# Editing an antibody against a Clostridium phosphotransferase subunit

Our target was the lactose/cellobiose-specific IIB subunit of a Clostridium phosphotransferase system.

Target sequence: MKIVLVCLNGMSTGDLVNKMNKISIEKNLDLDITGVGYTDIVKEIDGASVILLGPQVKHYIRKVREMAEPKEIPVQIIDHITYGMRNADKVIDLALNIAKK

Starting antibody Fv, numbered sequentially along each chain: VH: QVQLQESGAELMKPGASVKLSCKTSGYDISTAAMEWLKQRPGHGLEWVGEILALFGLIKYNEKFKGRATFTADTSSNMAYMQLSSLTTEDSAIYYCARETDEGFDDFAYWGQGTSVTVSS VL: DIVMTQSPSSLSVSAGEKVTLSCKSSQSLYHEDEESEVLAWYQQKPGQAPKLLIYGASTQASGVPDRFTGSGSGTDFTLTISSVQAEDLAVYYCQNAYEYPTTFGAGTKLELK

Predicted complex (target, then binder):
């Protein structure tokens, strides 16, 4: 299952992505977690099961959904508290709840 | 710094087509939506539509569908709007504008406007 | 399409006065994903392009003087100028930034006595 995390420039997702990868291994979830900047989404969209937007890029949700809708990829915003705390467990739960089945 | 520079005033006949240009600097034109707007005295601002090359998205206001065409040349940072089948109701100032990096579909950067006059 | 209704159509005031401009939308502009009303205000001075003043109903755009304040919710919105100055002579527009097509009010013209 491929999860694409989007932030303003890609660098701010690194800590969260590392924590999610660690949980994926520990819990044997077989997740492919990739962090990207907004302008690089199209490079990672192939094979994605879900796109999650950080709060800094939430205002792009309409355009991202328009791009992702023909591919049937759900798009959701990570709430400010979950993202700020780097709460990787909650982000994984969000992704699994909305992922393309 | 983001700048938008529009083409010069146009004097047109009814039934003709006009192609307006918007030259950008200070950013990659493909990464932010370019908006086109019409302003007539007494009618305020009308949104003509937008182009976002990053996602291959083009949207037209239904009032202009079939007459307006947007293109962008990302190698030269040029956006274009062509408007066909002109009438006197098309006499207006036309703006190019760039979407914000912060808000939701609001327009943070504007060109100076291009005056189009359609008269017989 | 969302209809944006502005009032008054024009307004004449003295420098230093407080001014309140009204904008009403034909439907709610509240966007659940943004958790805010997606409405913008623009200032257009004579011979110039519009300038973004307020977005998200109440957030000042960069470089906008503190005297400009946006407020409101749902369908009823207000732009307040706390102490009008000579350079505030302009037409003010509100914008539905909620859905396509984005639409504008007819504007309020501010004149100084």
């Amino acid at each position: 299952m491929k999860i694409v995390l989007v932030c303003l420039n890609g660098m701010s997702t690194g800590d969260l992505v590392n924590k999610m990868n660690k949980i994926s291994i520990e819990k044997n979830l077989d997740l492919d977690i990739t962090g990207v900047g907004y302008t690089d989404i199209v490079k990672e969209i192939d094979g994605a099961s879900v796109i999650l937007l950080g709060p800094q890029v939430k205002h792009y949700i309409r355009k991202v959904r328009e791009m992702a809708e023909p591919k049937e990829i759900p798009v959701q915003i990570i709430d400010h508290i979950t993202y700020g705390m780097r709460n990787a467990d909650k982000v994984i739960d969000l992704a699994l709840n909305i992922a393309k089945k | 710094q983001v700048q938008l520079q529009e083409s010069g005033a146009e004097l047109m006949k009814p039934g003709a087509s006009v192609k307006l240009s918007c030259k950008t600097s200070g950013y990659d034109i493909s990464t932010a939506a370019m908006e086109w707007l019409k302003q007539r005295p007494g009618h305020g601002l009308e949104w003509v539509g937008e182009i976002l090359a990053l996602f291959g998205l083009i949207k037209y206001n239904e009032k202009f569908k079939g007459r307006a065409t947007f293109t962008a040349d990302t190698s030269s940072n040029m956006a274009y709007m062509q408007l066909s089948s002109l009438t006197t109701e098309d006499s207006a100032i036309y703006y190019c504008a760039r979407e914000t990096d912060e808000g939701f579909d609001d327009f943070a950067y504007w060109g100076q406007g291009t005056s189009v006059t359609v008269s017989s | 399409d969302i209809v944006m209704t502005q009032s008054p159509s024009s307004l004449s005031v003295s420098a230093g006065e407080k001014v309140t401009l009204s904008c009403k939308s034909s439907q709610s502009l509240y966007h659940e994903d943004e958790e805010s009303e997606v409405l913008a205000w623009y200032q257009q001075k004579p011979g110039q392009a519009p300038k973004l003043l307020i977005y998200g109903a109440s957030t000042q755009a960069s470089g906008v003087p503190d005297r400009f304040t946006g407020s409101g919710s749902g369908t009823d919105f207000t732009l307040t100028i706390s102490s009008v100055q000579a350079e505030d002579l302009a037409v003010y527009y509100c914008q539905n930034a909620y859905e396509y097509p984005t639409t504008f009010g007819a504007g309020t013209k501010l004149e100084l006595k």

All structures and binding changes here were predicted by computer, not measured.

## Heavy Ala33 to Asp, heavy Asp101 to His

This variant came out behind the starting design in the prediction. Heavy Asp33, in CDR-H1, made a salt bridge to target Lys63, but heavy Glu99 and Asp105 lost theirs, suggesting competition for one lysine. In CDR-H3, histidine gave up a backbone hydrogen bond to target His59. We kept the starting design.

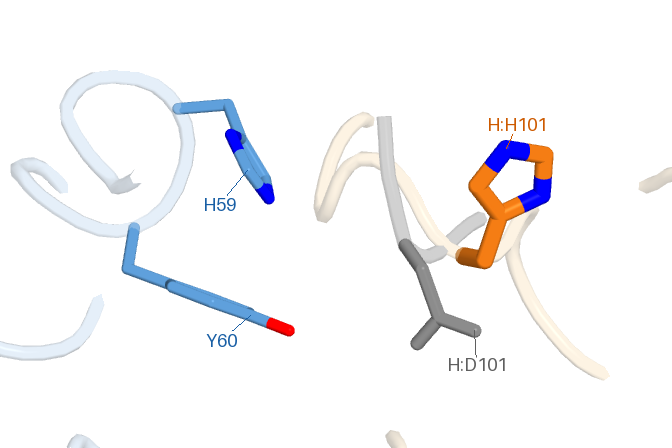
Heavy Asp101 to His near target His59 and Tyr60, with old side chains gray, new ones orange and target residues blue. Each close-up shows one of several predicted models, with close polar atoms joined by dashes; only those that persist from model to model count as bonds in the text.

## Heavy Leu54 to Phe, light Ala97 to Met, light Tyr98 to His

Predicted affinity decreased sharply, with no reliable binding arrangement. Heavy Leu54, in CDR-H2, had rested against target Tyr38 and Thr39. In CDR-L3, light Ala97 had grazed target Arg62, and light Tyr98 had made a backbone hydrogen bond to it. Crowding is possible, but we cannot single out an edit.

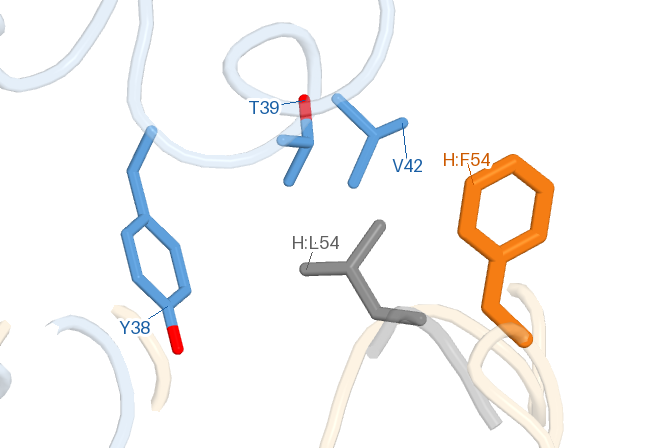
Heavy Leu54 to Phe, overlaid on the earlier pose, beside target Tyr38, Thr39 and Val42.

## Heavy Asp101 to Lys, heavy Glu102 to Arg, heavy Asp105 to Glu

Predicted affinity hardly moved, so the starting design stayed. Heavy Lys101 leaned on target His59 in place of the hydrogen bond, while heavy Arg102, like the glutamate, only brushed it. Heavy Glu105 still paired with target Lys63 but let go of Arg62. This part of CDR-H3 apparently tolerated reversed charges.

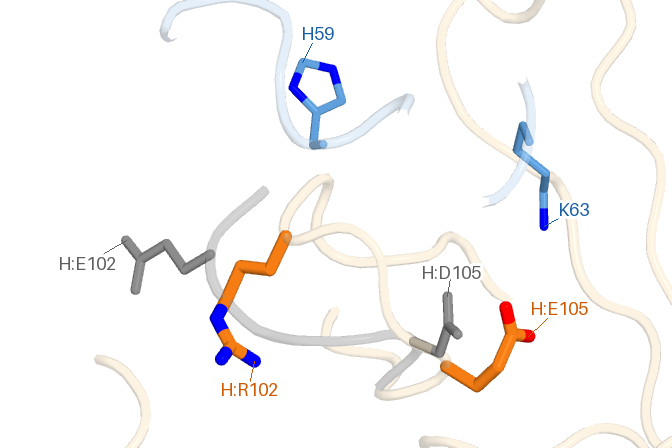
Heavy Asp105 to Glu and Glu102 to Arg near target His59 and Lys63, with the old binder overlaid on the new pose.

## Heavy Glu102 to Asp, heavy Gly103 to Arg

These edits were computed to be unfavorable. Heavy Asp102 made fuller contact with target His59, while the arginine, like the glycine, merely skimmed it. The contacts do not explain the decline, though losing glycine's flexibility might.

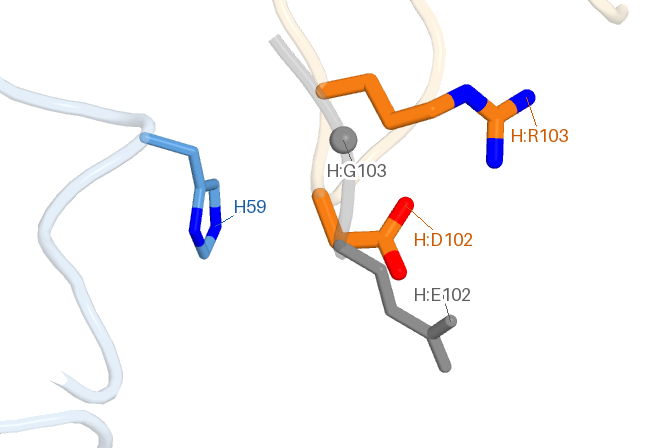
Heavy Glu102 to Asp and Gly103 to Arg beside target His59.

## Heavy Phe55 to His, heavy Phe104 to Ile

This variant fell far behind in the prediction, and its placement became uncertain. Look at what it gave up. Heavy Phe55, in CDR-H2, had nestled among target Tyr38, Ile41, Val42, Lys63, Val64 and Met67, a largely hydrophobic patch that probably suits polar histidine poorly. But heavy Phe104 had covered target His59 and Arg62, so either edit could have mattered.

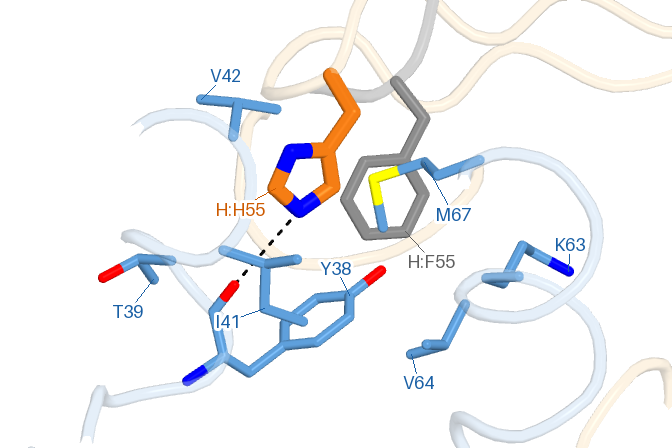
Heavy Phe55 to His among target Tyr38, Thr39, Ile41, Val42, Lys63, Val64 and Met67.

## Heavy Leu52 to Asp, heavy Phe55 to Trp, light His31 to Tyr

Together, these edits were expected to reduce affinity. Tryptophan kept much of the patch and hydrogen-bonded to the backbone of target Tyr38, but lost Val64. Heavy Asp52 replaced packing against target Lys63 with a salt bridge, while heavy Asp105 lost its own, again hinting at competition. Light Tyr31 lost the histidine's faint contact with target Arg62.

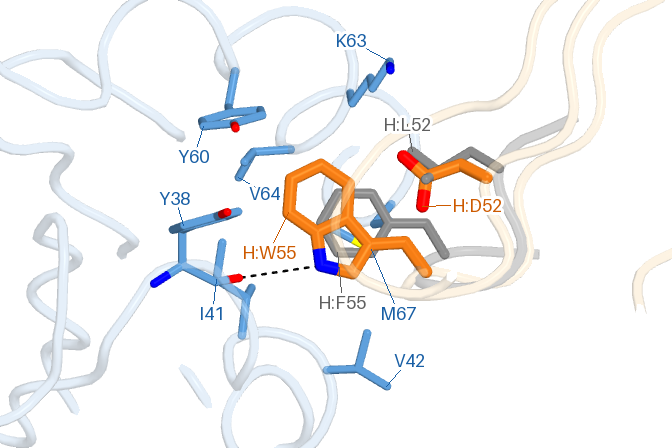
Heavy Phe55 to Trp and Leu52 to Asp near target Tyr38, Ile41, Val42, Tyr60, Lys63, Val64 and Met67.

## Heavy Glu102 to Asn, light Asp33 to Glu

The prediction put this variant level with the starting design, which we retained. In CDR-L1, light Glu33 preserved the salt bridge to target Arg65 but stopped touching Ile77, so either acid seemed to serve. Heavy Asn102 remained at the fringe of target His59.

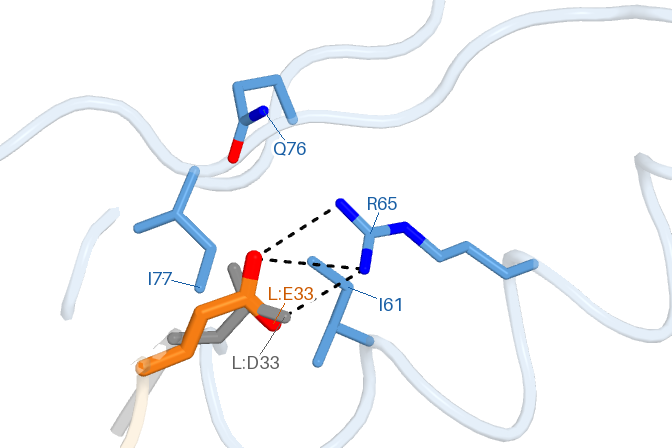
Light Asp33 to Glu near target Ile61, Arg65, Gln76 and Ile77.

## Heavy Glu102 to Asp, light Asp33 to Glu, light Val38 to Leu

Predicted affinity increased, and this became the best design so far. The edited residues did little directly: light Glu33 still paired with target Arg65, light Leu38 newly grazed Arg62, and heavy Asp102 brushed His59 and Tyr60.

Now consider their neighbors. Light Glu34 gained a salt bridge to target Arg62 and packing against Ile61, and heavy Gly103 gained a backbone hydrogen bond to Arg62. The loops may have settled better. Only the leucine was previously untried, but it was never tested alone.

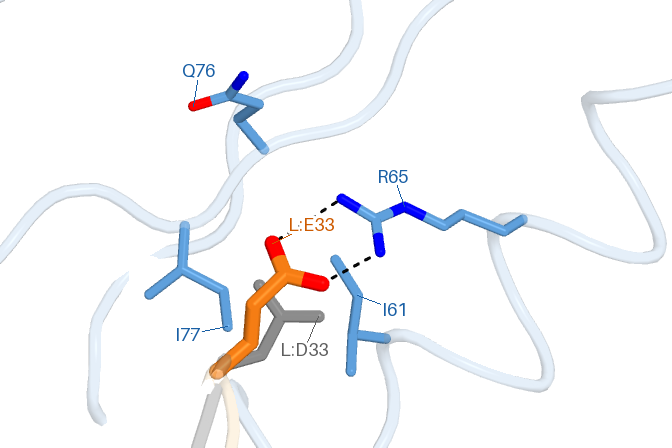
Light Asp33 to Glu alongside target Ile61, Arg65, Gln76 and Ile77.

## Heavy Leu52 to Gln, heavy Phe104 to Leu, light Glu34 to Thr

Against that new best, this variant came out behind in the prediction. Short, neutral threonine still touched target His59 but lost the contacts with Arg62 and Ile61. Heavy Gln52 left target Lys63, and heavy Phe55 lost Lys63 and Val64. Heavy Leu104 kept the packing against target His59, so the other losses seem likelier causes.

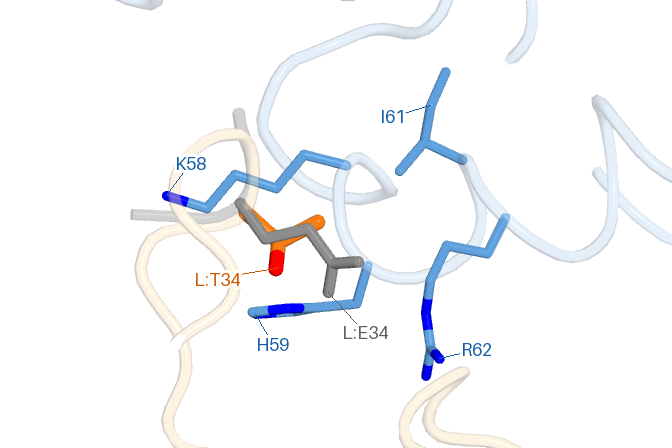
Light Glu34 to Thr near target Lys58, His59, Ile61 and Arg62.

## Heavy Phe104 to Arg, light Ser36 to Glu

This pair was expected to enhance affinity, and we carried both edits forward. Heavy Arg104 kept the packing against target His59 and added a hydrogen bond. Light Glu36, in CDR-L1, kept serine's hydrogen bond to that histidine and added packing. Long polar side chains can do both jobs, which may explain the gain.

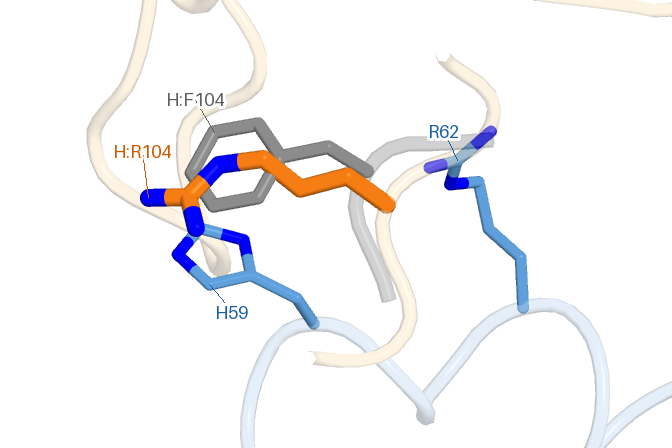
Heavy Phe104 to Arg beside target His59 and Arg62.

## Heavy Leu57 to Lys, heavy Gly103 to Ile

These edits were computed to be strongly unfavorable, leaving no dependable model of the complex. Heavy Leu57 had lain against target Glu66 and Met67; lysine might suit the acid but offers methionine a poorer partner. Branched isoleucine may also have strained CDR-H3, where glycine had skirted target His59, Tyr60 and Arg62.

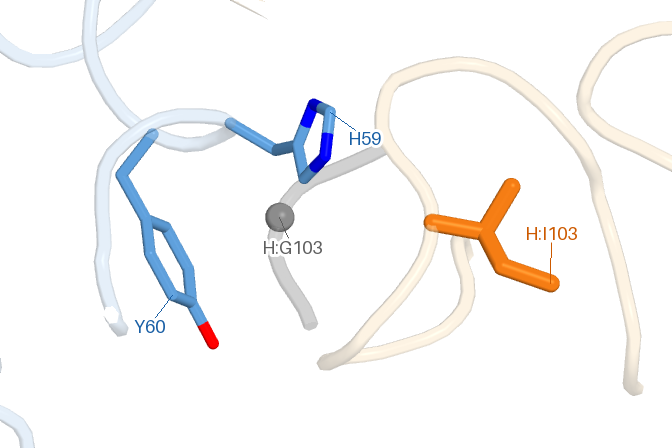
Heavy Gly103 to Ile, overlaid on the earlier pose, near target His59 and Tyr60.

## Heavy Gly103 to Leu, heavy Arg104 to Leu

Predicted affinity decreased. Heavy Leu103 found new packing against target Tyr38 and Tyr60, but heavy Leu104 could not hydrogen-bond to His59 as arginine had. Heavy Asp101 also lost a backbone hydrogen bond to target Tyr60. Extra hydrophobic contact apparently did not compensate.

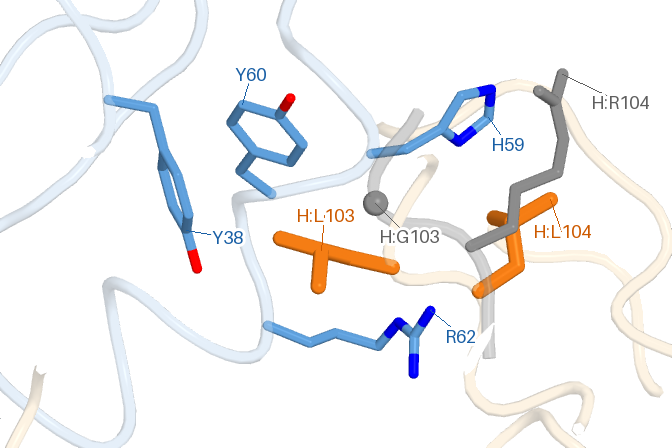
Heavy Gly103 to Leu and Arg104 to Leu near target Tyr38, His59, Tyr60 and Arg62.

## Heavy Glu99 to Gln, heavy Asp106 to Asn

This variant came out ahead in the prediction and became the best design so far. Neither new CDR-H3 amide held a lasting target contact, and heavy Glu99's salt bridge to target Lys63 disappeared. Instead, light Tyr100 hydrogen-bonded to that lysine, and light Tyr98 regained its backbone bond to target Arg62. Meanwhile, light Glu34 lost its salt bridge and light Glu36 its hydrogen bond. Thinning a crowd of acids may have helped, but the contacts alone do not settle it.

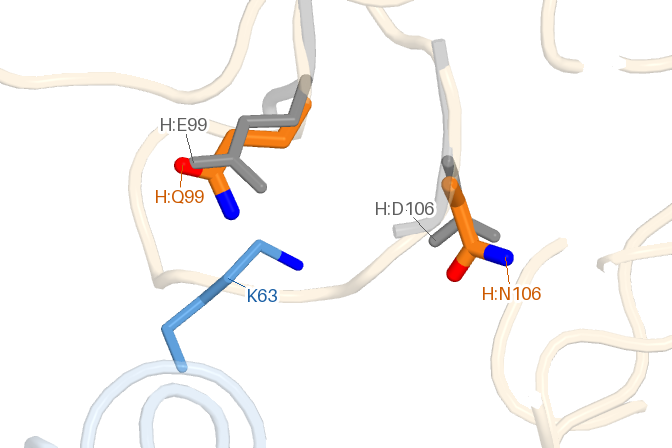
Heavy Glu99 to Gln and Asp106 to Asn, with target Lys63.

## Heavy Ala32 to Ile, light Glu37 to Asn

Predicted affinity was essentially unchanged. These CDR-H1 and CDR-L1 positions had no persistent target contact before or after, and we kept neither edit.

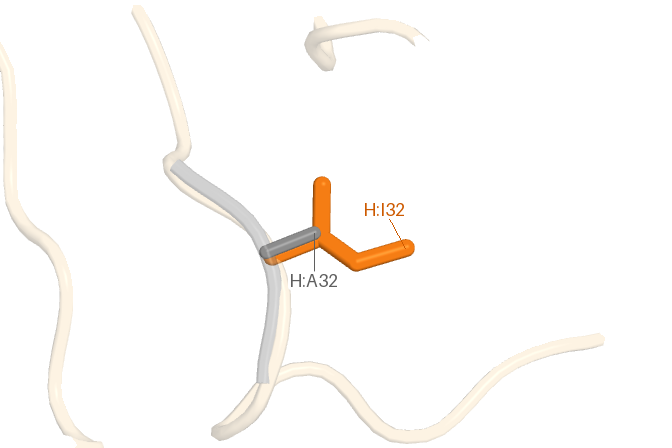
Heavy Ala32 to Ile, with no target residue close enough to draw.

## Heavy Asp101 to Met, heavy Arg104 to Asn, light Ala97 to Trp

This combination was computed to be unfavorable. Heavy Met101 and light Trp97 preserved backbone hydrogen bonds to target Tyr60 and Arg62, respectively. But heavy Asn104, perhaps too short, lost arginine's hold on target His59. Heavy Leu54 also slipped off target Tyr38, and heavy Phe55 off Ile41.

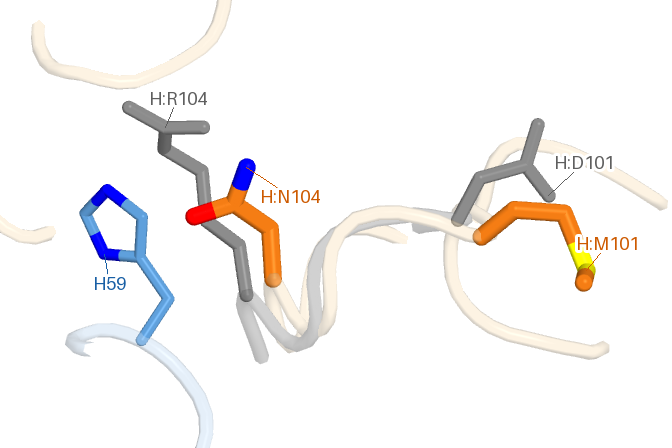
Heavy Arg104 to Asn and Asp101 to Met near target His59.

## What the predictions favor

The best design overall came out far ahead of the start in the prediction, with a confidently modelled interface. It carried heavy Gln99, Asp102, Arg104 and Asn106, and light Glu33, Glu36 and Leu38.

Final sequences: VH: QVQLQESGAELMKPGASVKLSCKTSGYDISTAAMEWLKQRPGHGLEWVGEILALFGLIKYNEKFKGRATFTADTSSNMAYMQLSSLTTEDSAIYYCARQTDDGRDNFAYWGQGTSVTVSS VL: DIVMTQSPSSLSVSAGEKVTLSCKSSQSLYHEEEEEELLAWYQQKPGQAPKLLIYGASTQASGVPDRFTGSGSGTDFTLTISSVQAEDLAVYYCQNAYEYPTTFGAGTKLELK

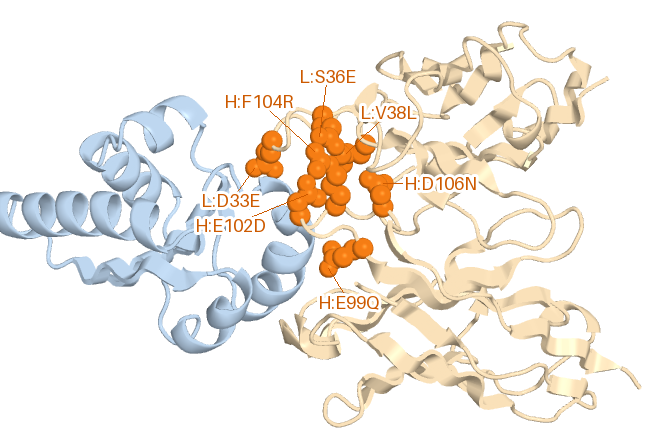
The final complex, with the target pale blue, the binder pale orange and changed side chains as orange spheres.

So what does this target want? Since edits always came in groups, these preferences are inferences.

The predictions favor hydrophobic CDR-H2 side chains: heavy Phe55 in the patch around target Ile41, Val42, Val64 and Met67, flanked by heavy Leu52, Leu54 and Leu57. At target His59, they favor long polar residues that both pack and hydrogen-bond, such as heavy Arg104 and light Glu34.

They also favor matched charges: heavy Glu50 for target Lys63, heavy Asp105 for Arg62 and Lys63, an acid at light 33 for Arg65, and heavy Lys59 for Glu66. CDR-L3 adds backbone hydrogen bonds to target Arg62, with light Tyr100 packing alongside.

They argue against piling more acids around target Lys63, making the CDR-H2 hydrophobic residues polar, replacing heavy Gly103 with bulky side chains, or shortening heavy Arg104.